# Side-chain chemistry at a minibinder interface with a bacterial host attachment protein

A surface that mixes nonpolar and charged groups poses two chemical problems at once. A binder must cover the nonpolar groups closely, and it must also compensate for the water it strips from neighboring charges and backbone. The site examined here, on a bacterial host attachment protein, was of this kind, with helices, a loop and a strand placing aliphatic side chains among lysines and glutamates. All structures and binding effects described below were computed, and none was measured.

The target sequence, possibly one domain of the protein, was: MKKNTGLWIDHKDALLVSIEGESVVVQRVPSEAESHFRPSGGWKSSGTSVAQSISKEQTADESRKHQYQAFYKKVMALLGDSSGIALFGPGEAKIELAKAISKVGSLHEKVKAVEVCDRMTEKQFIAKVKSFFVI

The starting minibinder, 81 residues long, was: SRIDADAYLRRMRREVADDPELQRFLRRHERSLRRALRRAKSPAAAFIDFLFGEGDGETLAEASAEIARKMFRARDRLRAQ

Folding the sequences together gives this model.
Amino acid sequence: MKKNTGLWIDHKDALLVSIEGESVVVQRVPSEAESHFRPSGGWKSSGTSVAQSISKEQTADESRKHQYQAFYKKVMALLGDSSGIALFGPGEAKIELAKAISKVGSLHEKVKAVEVCDRMTEKQFIAKVKSFFVI
Amino acid sequence: SRIDADAYLRRMRREVADDPELQRFLRRHERSLRRALRRAKSPAAAFIDFLFGEGDGETLAEASAEIARKMFRARDRLRAQ
């Protein structure tokens, strides 16, 4: 029996819709990176030179990507028994997840799509996943 | 477990021969795909690196979801042969 999973992902959360026959299972996985990485408001780095600003941005970028690794592992654990996988999202999270999946032999051949998709309602996304896999 | 990139590309060119848009896309990015195939453990991993790797892959995937879907389908058809 084939289980197909479409997921919508950004850096804040992932919404997984798995379809097997007539069964539809919806799961939500929050990313914890943003709450851990930078408090709301308050202090900001005050780099005034271009060289310092570029160096700080590169270092912050690398730290942020490492924080998302745990998030992607959680999502990939939920994909382990899928026969087909379609990734959706508005930004780089779907691409970062696809790259993580490409390193996992049991998952990488199952990726069928990686597409830009703006945030939509849960009901809209369930419909999108059903339409994608009913072909 | 090593992919013969040139043999794979010959099969892929035949597979997409009836789709001029996909032919043009493959011709334009053949060097990038060959590079990905030589580095990857499988064609599936190569396609992810090709479409979403350095520079051109990411841009092309975002600009043309339909082409990416067609490429994944062509990959899957070759696997089934």
């Amino acid at each position: 029996m084939k289980k197909n999973t479409g997921l919508w992902i950004d850096h804040k959360d992932a919404l997984l819709v798995s379809i097997e026959g007539e069964s539809v299972v919806v799961q939500r996985v929050p990313s914890e990176a943003e709450s851990h990485f930078r408090p709301s408001g308050g202090w900001k780095s005050s780099g005034t030179s271009v060289a310092q600003s570029i160096s700080k941005e590169q270092t912050a970028d690398e730290s942020r990507k490492h924080q998302y690794q745990a998030f992607y592992k959680k999502v990939m654990a939920l994909l382990g028994d899928s026969s087909g996988i379609a990734l959706f999202g508005p930004g780089e999270a779907k691409i970062e997840l696809a790259k993580a999946i490409s390193k996992v032999g049991s998952l990488h051949e199952k990726v069928k799509a990686v597409e830009v998709c703006d945030r939509m309602t849960e009901k809209q996304f369930i419909a999108k996943v059903k339409s994608f896999f009913v072909i | 477990s090593r992919i013969d990139a040139d043999a794979y590309l010959r099969r892929m060119r035949r597979e997409v021969a009836d789709d001029p848009e996909l032919q043009r896309f493959l011709r334009r990015h053949e060097r990038s795909l060959r590079r990905a195939l030589r580095r990857a453990k499988s064609p599936a991993a190569a396609f992810i690196d090709f479409l979403f790797g350095e520079g051109d892959g990411e841009t092309l995937a975002e600009a043309s979801a339909e082409i990416a879907r067609k490429m994944f389908r062509a990959r899957d058809r070759l696997r089934a042969q």

A script chose the substitutions and applied each set to the working design, meaning the best one found up to that point. Substitutions always refer to the binder, and every residue numbered above 81 belongs to the target.

## The contact faces of helices 3 and 4

The first design combined I to E at position 48 with R to P at position 75, and was disfavored by the calculation. In binder helix 3, I48 had rested against target A98, S102 and V111, while R75 in helix 4 had hydrogen-bonded to the V111 backbone. The variant could not be placed reliably on the target. Burying a carboxylate and interrupting a helix with proline were both plausible causes.

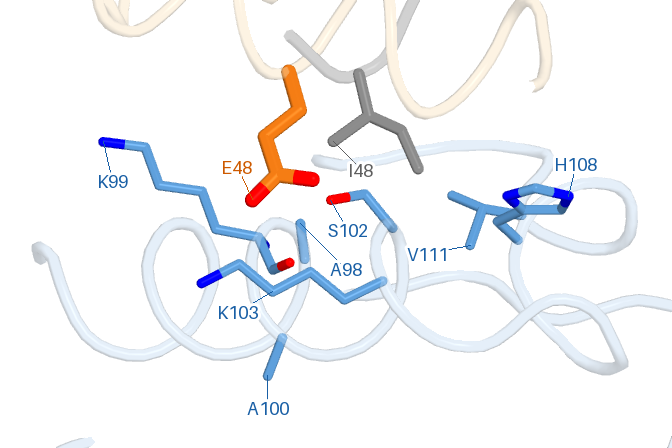
I to E at position 48, overlaid on the earlier pose near target A98, S102 and V111, with the old side chain gray, the new one orange and target residues blue. These views use one predicted model apiece and draw its polar contacts as dashes; the discussion ignores those that don't recur across predictions.

Changing R to V at position 69 and F to R at position 72 was predicted to diminish binding. R69 had formed a salt bridge with target E115 and leaned on F132, and F72 had covered target V111, K112 and A113. No dependable binding geometry emerged, perhaps because valine could not keep the ion pair and the new arginine brought positive charge toward K112.

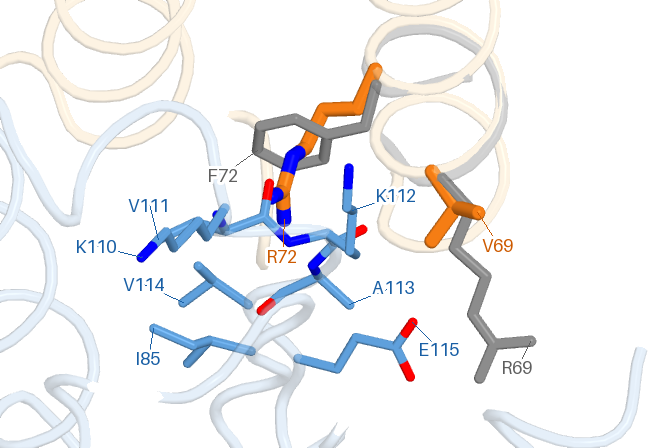
R to V at position 69 and F to R at position 72, overlaid on the earlier pose beside target V111 through E115.

The next design carried R to Q at position 73, D to M at position 76 and R to W at position 79, a set predicted to be harmful. R73 had no regular partner, but D76 and R79 had formed salt bridges with target K112 and E109, respectively. The complex became uncertain, possibly because nonpolar side chains now faced those charges.

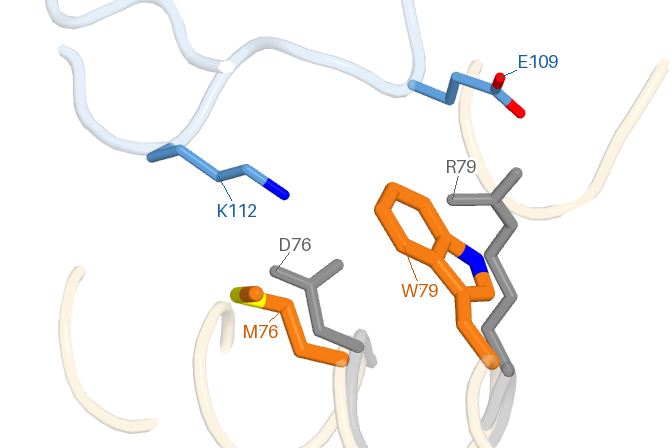
D to M at position 76 and R to W at position 79, overlaid on the earlier pose near target E109 and K112.

With F to E at position 72 and R to A at position 79, predicted binding diminished. The substitutions removed the ring lying over target V111 to A113 and the charge paired with target E109, and left no credible pose. Glutamate seemed a poor replacement for a broad nonpolar surface, although its effect was not isolated.

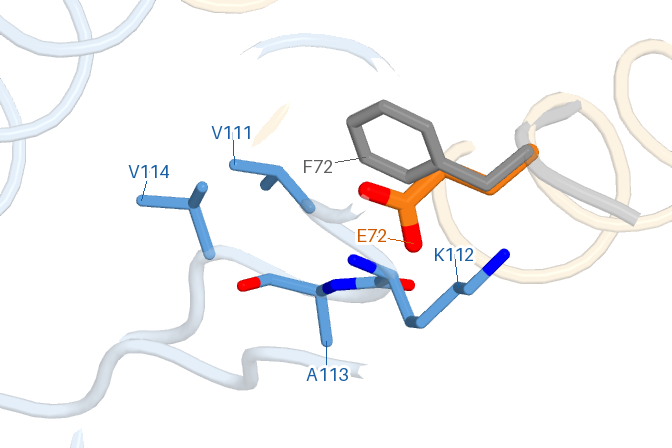
F to E at position 72, overlaid on the earlier pose against target V111 through V114.

## The rim of the site and the connecting loop

Together, A to D at position 44, G to A at position 53 and A to R at position 68 were predicted to be harmless but brought no gain, so they were not kept. D44 retained alanine's contacts with target H108 and E109 and added a hydrogen bond to H108. A53 lost glycine's faint contact with target K99, and R68 only grazed target V114. Binder A45, A65 and R69 meanwhile lost packing on H108, E115 and F132, respectively, which may have offset the new bond.

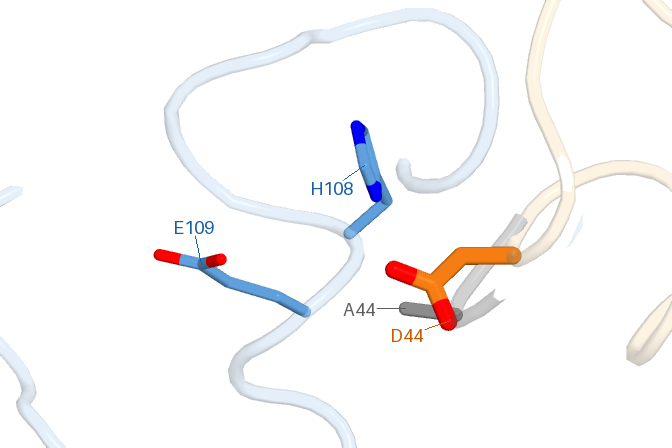
A to D at position 44, with target H108 and E109.

A design bearing A to Y at position 44, A to I at position 45 and R to P at position 79 was disfavored by the calculation. Both alanines had sat against target H108, and A44 and R79 had engaged target E109. With no trustworthy pose to inspect, crowding near H108 and disruption of the end of helix 4 both remained possible explanations.

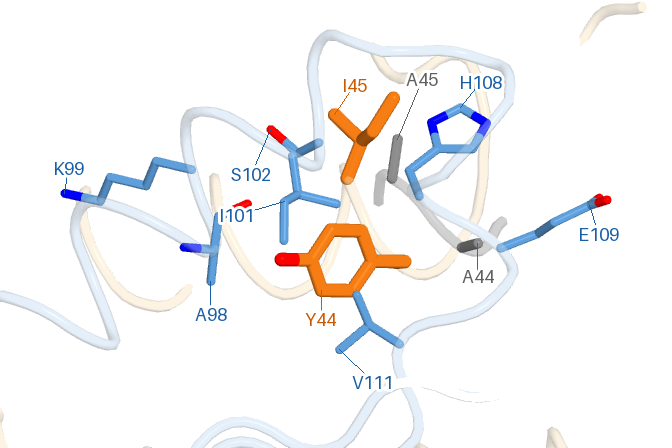
A to Y at position 44 and A to I at position 45, overlaid on the earlier pose near target S102, H108 and E109.

Substituting G to V at position 53 and E to I at position 62 was predicted to be harmful. Of these loop residues, G53 had only brushed target K99 and E62 had no lasting contact, so contacts did not explain why the binder's placement became uncertain. The branched side chains may have restricted the shape of the loop.

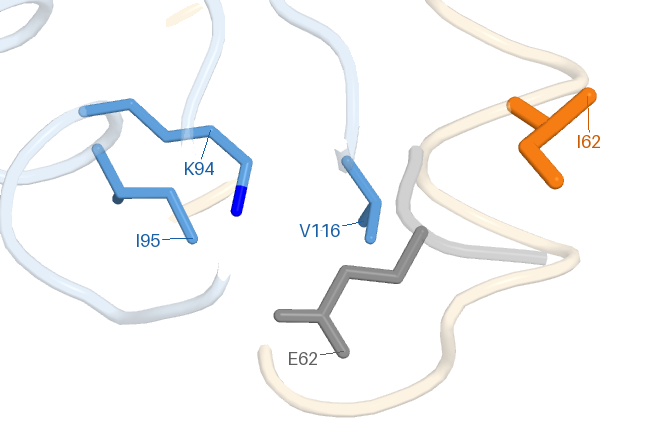
E to I at position 62, overlaid on the earlier pose near target K94, I95 and V116.

The combination of G to A at position 53, E to N at position 62 and D to E at position 76 diminished predicted binding. No reliable complex was obtained, although only D76, paired with target K112, had made a firm contact. Because A53 had been tolerated in another combination, the lost loop charge or the longer acid at position 76 seemed likelier causes.

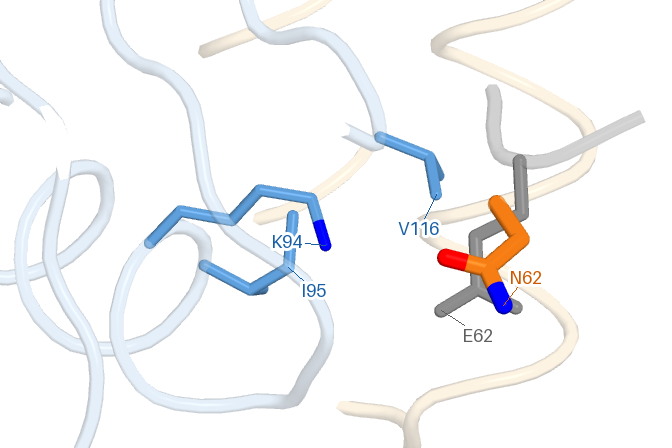
E to N at position 62, with target K94, I95 and V116.

## The nonpolar center

When E to S at position 58 accompanied F to R at position 72, the calculation disfavored the result, and the starting sequence remained the working design. E58 had made no consistent contact, whereas F72 had lain across target V111, K112 and A113. As in both earlier designs that put a charge at position 72, the pose was unresolved, suggesting that this patch needed a nonpolar partner.

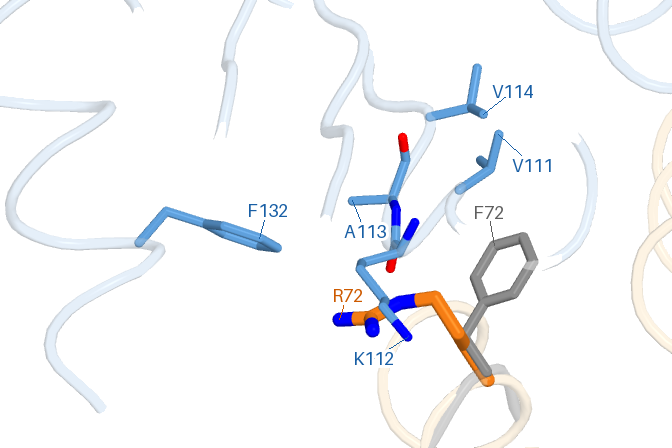
F to R at position 72, overlaid on the earlier pose near target V111 through V114 and F132.

A design with V to I at position 16, F to A at position 52 and R to A at position 79 was predicted to boost binding greatly, and became the working design. Position 16, in helix 1, had no regular target contact before or after. F52 had packed against target I95 and V114 and made a backbone hydrogen bond with K99, while A52 merely skimmed I95 and A98. A79 gave up the salt bridge to target E109, and binder D49 gained a hydrogen bond to target S102.

These changes, mostly losses, did not readily explain so large a gain. The smaller residue at position 52 may have let helix 3 settle more comfortably, but no substitution could be credited individually. The salt bridge from position 79 was evidently dispensable in this setting.

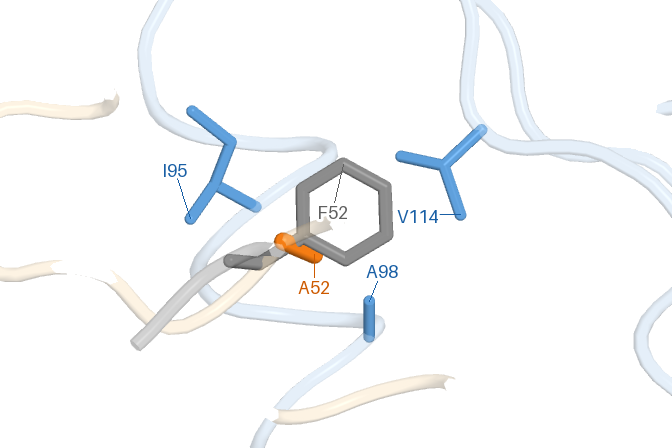
F to A at position 52, with target I95, A98 and V114.

## The target strand and its surroundings

Introducing D to L at position 49 and A to N at position 68 left predicted binding essentially unchanged, and the pair was not adopted. L49 exchanged the hydrogen bond to target S102 for packing on that residue. Where A68 had lacked a partner, N68 hydrogen-bonded to the backbone of target V114, which binder F72 now also touched. The added contacts may only have repaid the lost bond and the cost of dehydrating an amide.

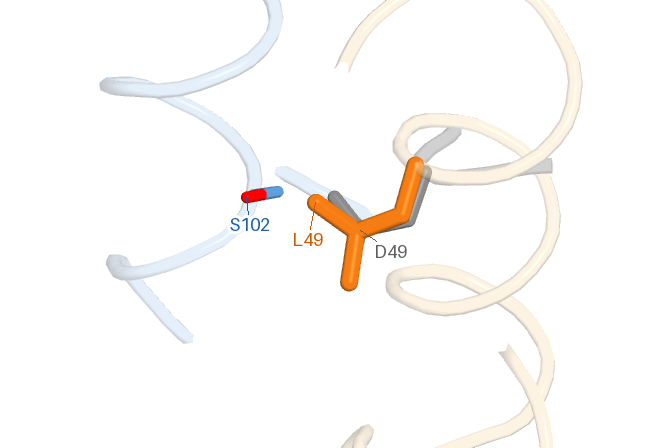
D to L at position 49, with target S102.

Pairing E to P at position 54 with A to N at position 68 was favored by the calculation, and both entered the working design. P54 gave up a marginal contact with target K99, while N68 again bonded to the target V114 backbone and also lay against E115. Binder A52, R69 and F72 gained packing on target K99, E115 and V114, respectively, although S42 lost its hydrogen bond to H108 and A65 its contact with E115.

Asparagine suits an exposed strand because its amide can both donate and accept hydrogen bonds. That bond had also appeared in the preceding design without net benefit, however, so stiffening of the loop by proline may have contributed.

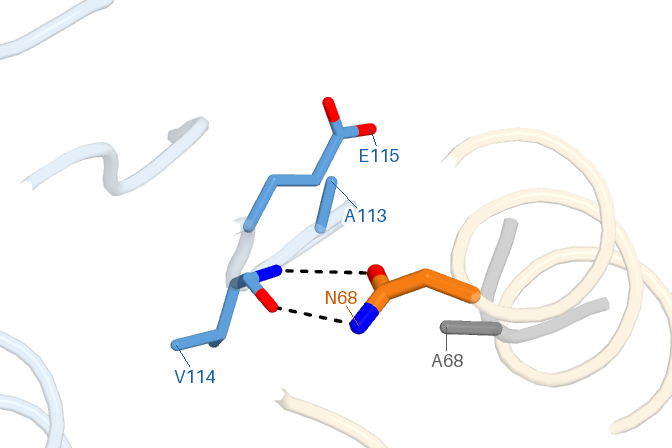
A to N at position 68, with target A113, V114 and E115.

The substitutions A to Y at position 45 and A to F at position 61 were predicted to diminish binding. F61 turned glancing contacts with target I95 and V114 into fuller packing, but Y45 only grazed S102 and H108, where alanine had fitted against H108. Binder N68 and R69 also lost their packing on target E115. The added bulk may have shifted the binder enough to loosen its existing fit.

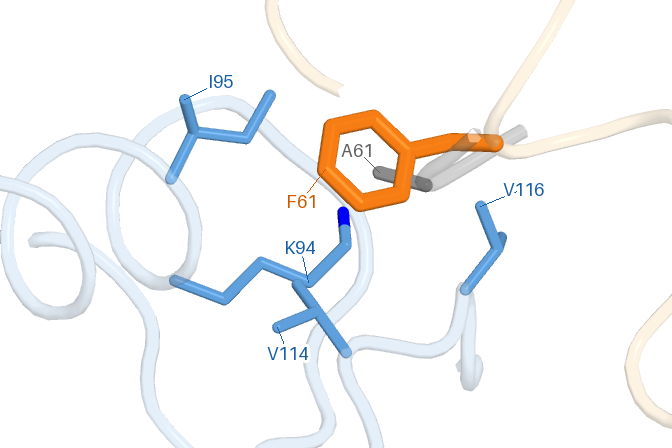
A to F at position 61, with target K94, I95, V114 and V116.

A design with N to I at position 68 and R to W at position 69 was strongly disfavored by the calculation. Isoleucine had no side-chain group to bond with the target V114 backbone, and tryptophan could not replace the salt bridge to target E115. The lack of a convincing pose was consistent with these polar contacts holding helix 4 in register.

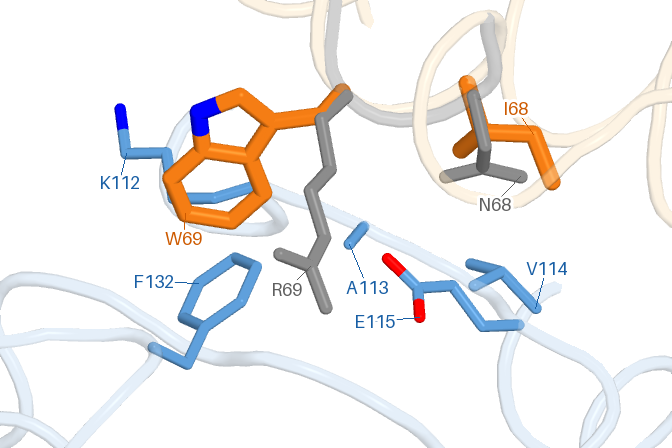
N to I at position 68 and R to W at position 69, overlaid on the earlier pose near target V114, E115 and F132.

Combining S to L at position 42 with N to I at position 68 was predicted to be very harmful. The binding geometry became uncertain even with R69 intact. Since S42 had only a slight contact with target H108 at this stage, losing the N68 bond to target V114 seemed the likelier cause, though leucine may have added to the penalty.

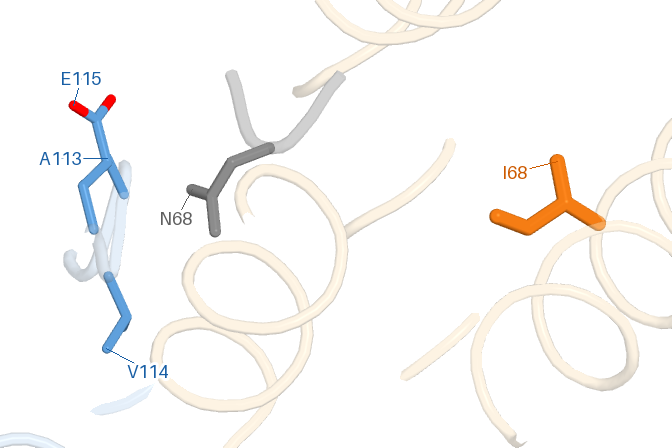
N to I at position 68, overlaid on the earlier pose beside target A113, V114 and E115.

## Helix 3 and the neighboring face of helix 4

Changing F to P at position 47 and D to L at position 49 boosted predicted binding, and both were carried into the working design. Neither residue at position 47 engaged the target consistently, whereas L49 packed against target S102, which aspartate had by then scarcely reached. Binder S42 regained its hydrogen bond to target H108, and R75 added a bond to the H108 backbone and packing on E109. A44 lost its contact with H108, and R69 no longer lay near the like charge of target K128.

L49 had earlier been part of a neutral pair, so the gain could not be assigned to it alone. Proline, near the start of helix 3, may have adjusted how that helix met the target.

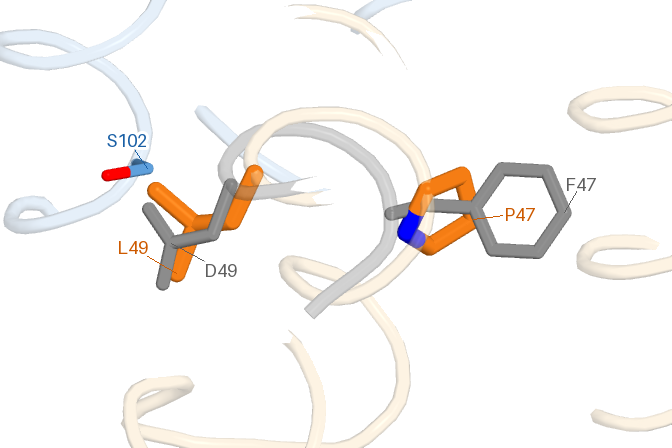
F to P at position 47 and D to L at position 49, with target S102.

With N to I at position 68 and R to Y at position 69, predicted binding diminished sharply. N68 had bonded to the target V114 backbone and R69 had paired with E115 while resting on F132, but the variant had no well-defined placement. An aromatic ring near F132 apparently could not make up for the missing amide and charge.

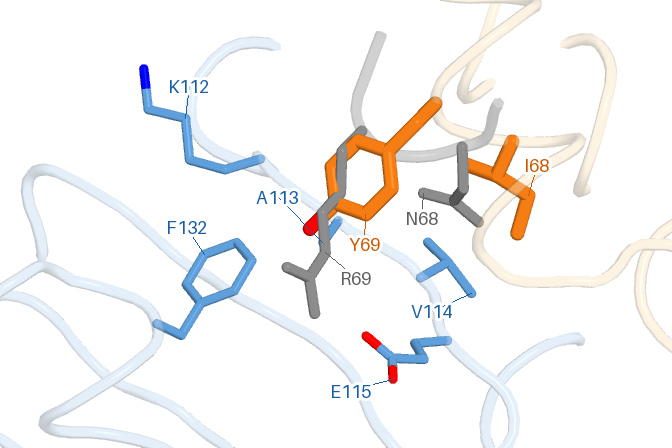
N to I at position 68 and R to Y at position 69, with target V114, E115 and F132.

The pair A to H at position 44 and L to Q at position 49 was heavily disfavored by the calculation. A44 had fitted against target E109 and L49 against target S102, and no reliable pose survived their replacement. Aspartate had been tolerated at position 44 while tyrosine had appeared in a disfavored design, so a ring may have been too bulky there. The more polar side chain at position 49 could also have been responsible.

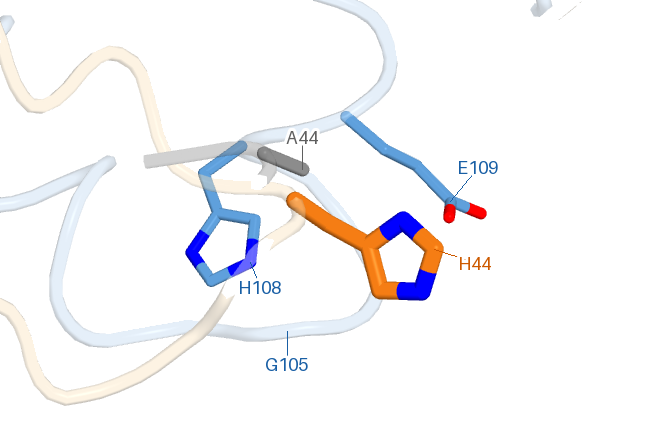
A to H at position 44, overlaid on the earlier pose near target G105, H108 and E109.

A design containing A to G at position 52, N to F at position 68 and R to F at position 69 was predicted to be severely harmful. It removed the methyl group of a residue lying on target K99, along with the polar groups directed at V114 and E115, and could not be positioned with confidence. Glycine may have loosened helix 3, but the result matched every other design that made position 68 large and nonpolar.

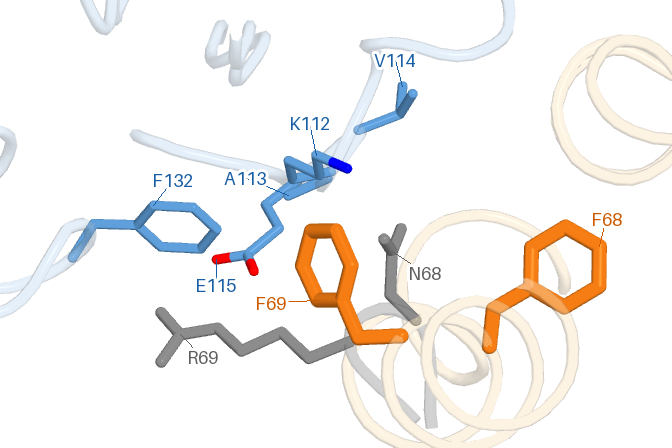
N to F at position 68 and R to F at position 69, overlaid on the earlier pose near target V114, E115 and F132.

## The assembled interface

The best design overall carried I16, P47, L49, A52, P54, N68 and A79. The calculation favored it strongly over the start and placed it on the target with confidence.

Its sequence was: SRIDADAYLRRMRREIADDPELQRFLRRHERSLRRALRRAKSPAAAPILFLAGPGDGETLAEASAEINRKMFRARDRLAAQ

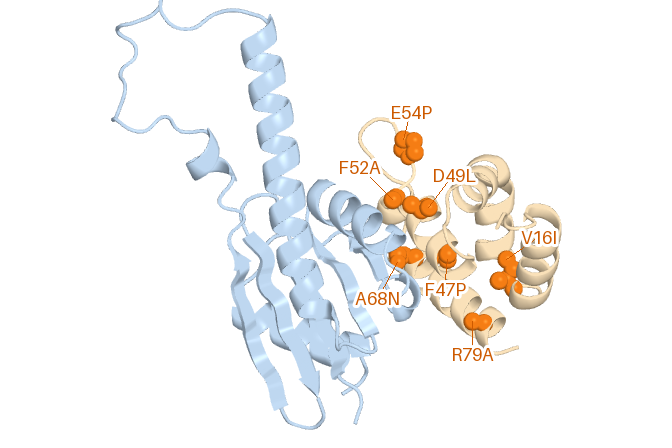
The whole final complex, with the target pale blue, the binder pale orange and the side chains that differ from the start as orange spheres.

The predictions favored a nonpolar center bordered by matched polar groups. Binder I48 supplied an aliphatic side chain for target A98, S102, H108 and V111, with L49 beside it on S102, and F72 spread an aromatic ring over target V111 to V114. Along helix 4, the favored arrangement had an amide at position 68 for the V114 backbone, a positive charge at 69 for E115, an arginine at 75 for the backbone of H108, E109 and V111, and an aspartate at 76 for K112. Small residues suited the remaining contacts, with serine at binder position 42 and alanine at 44, 45 and 52, while position 79 needed no charge.

The predictions disfavored designs with charges at positions 48 or 72, large hydrophobic residues at 68 and 69, or bulky groups at 44 and 45. Proline depended on location, appearing in favored designs at 47 and 54 and in disfavored ones at 75 and 79. Because every design changed several residues together, these preferences remained inferences from combinations.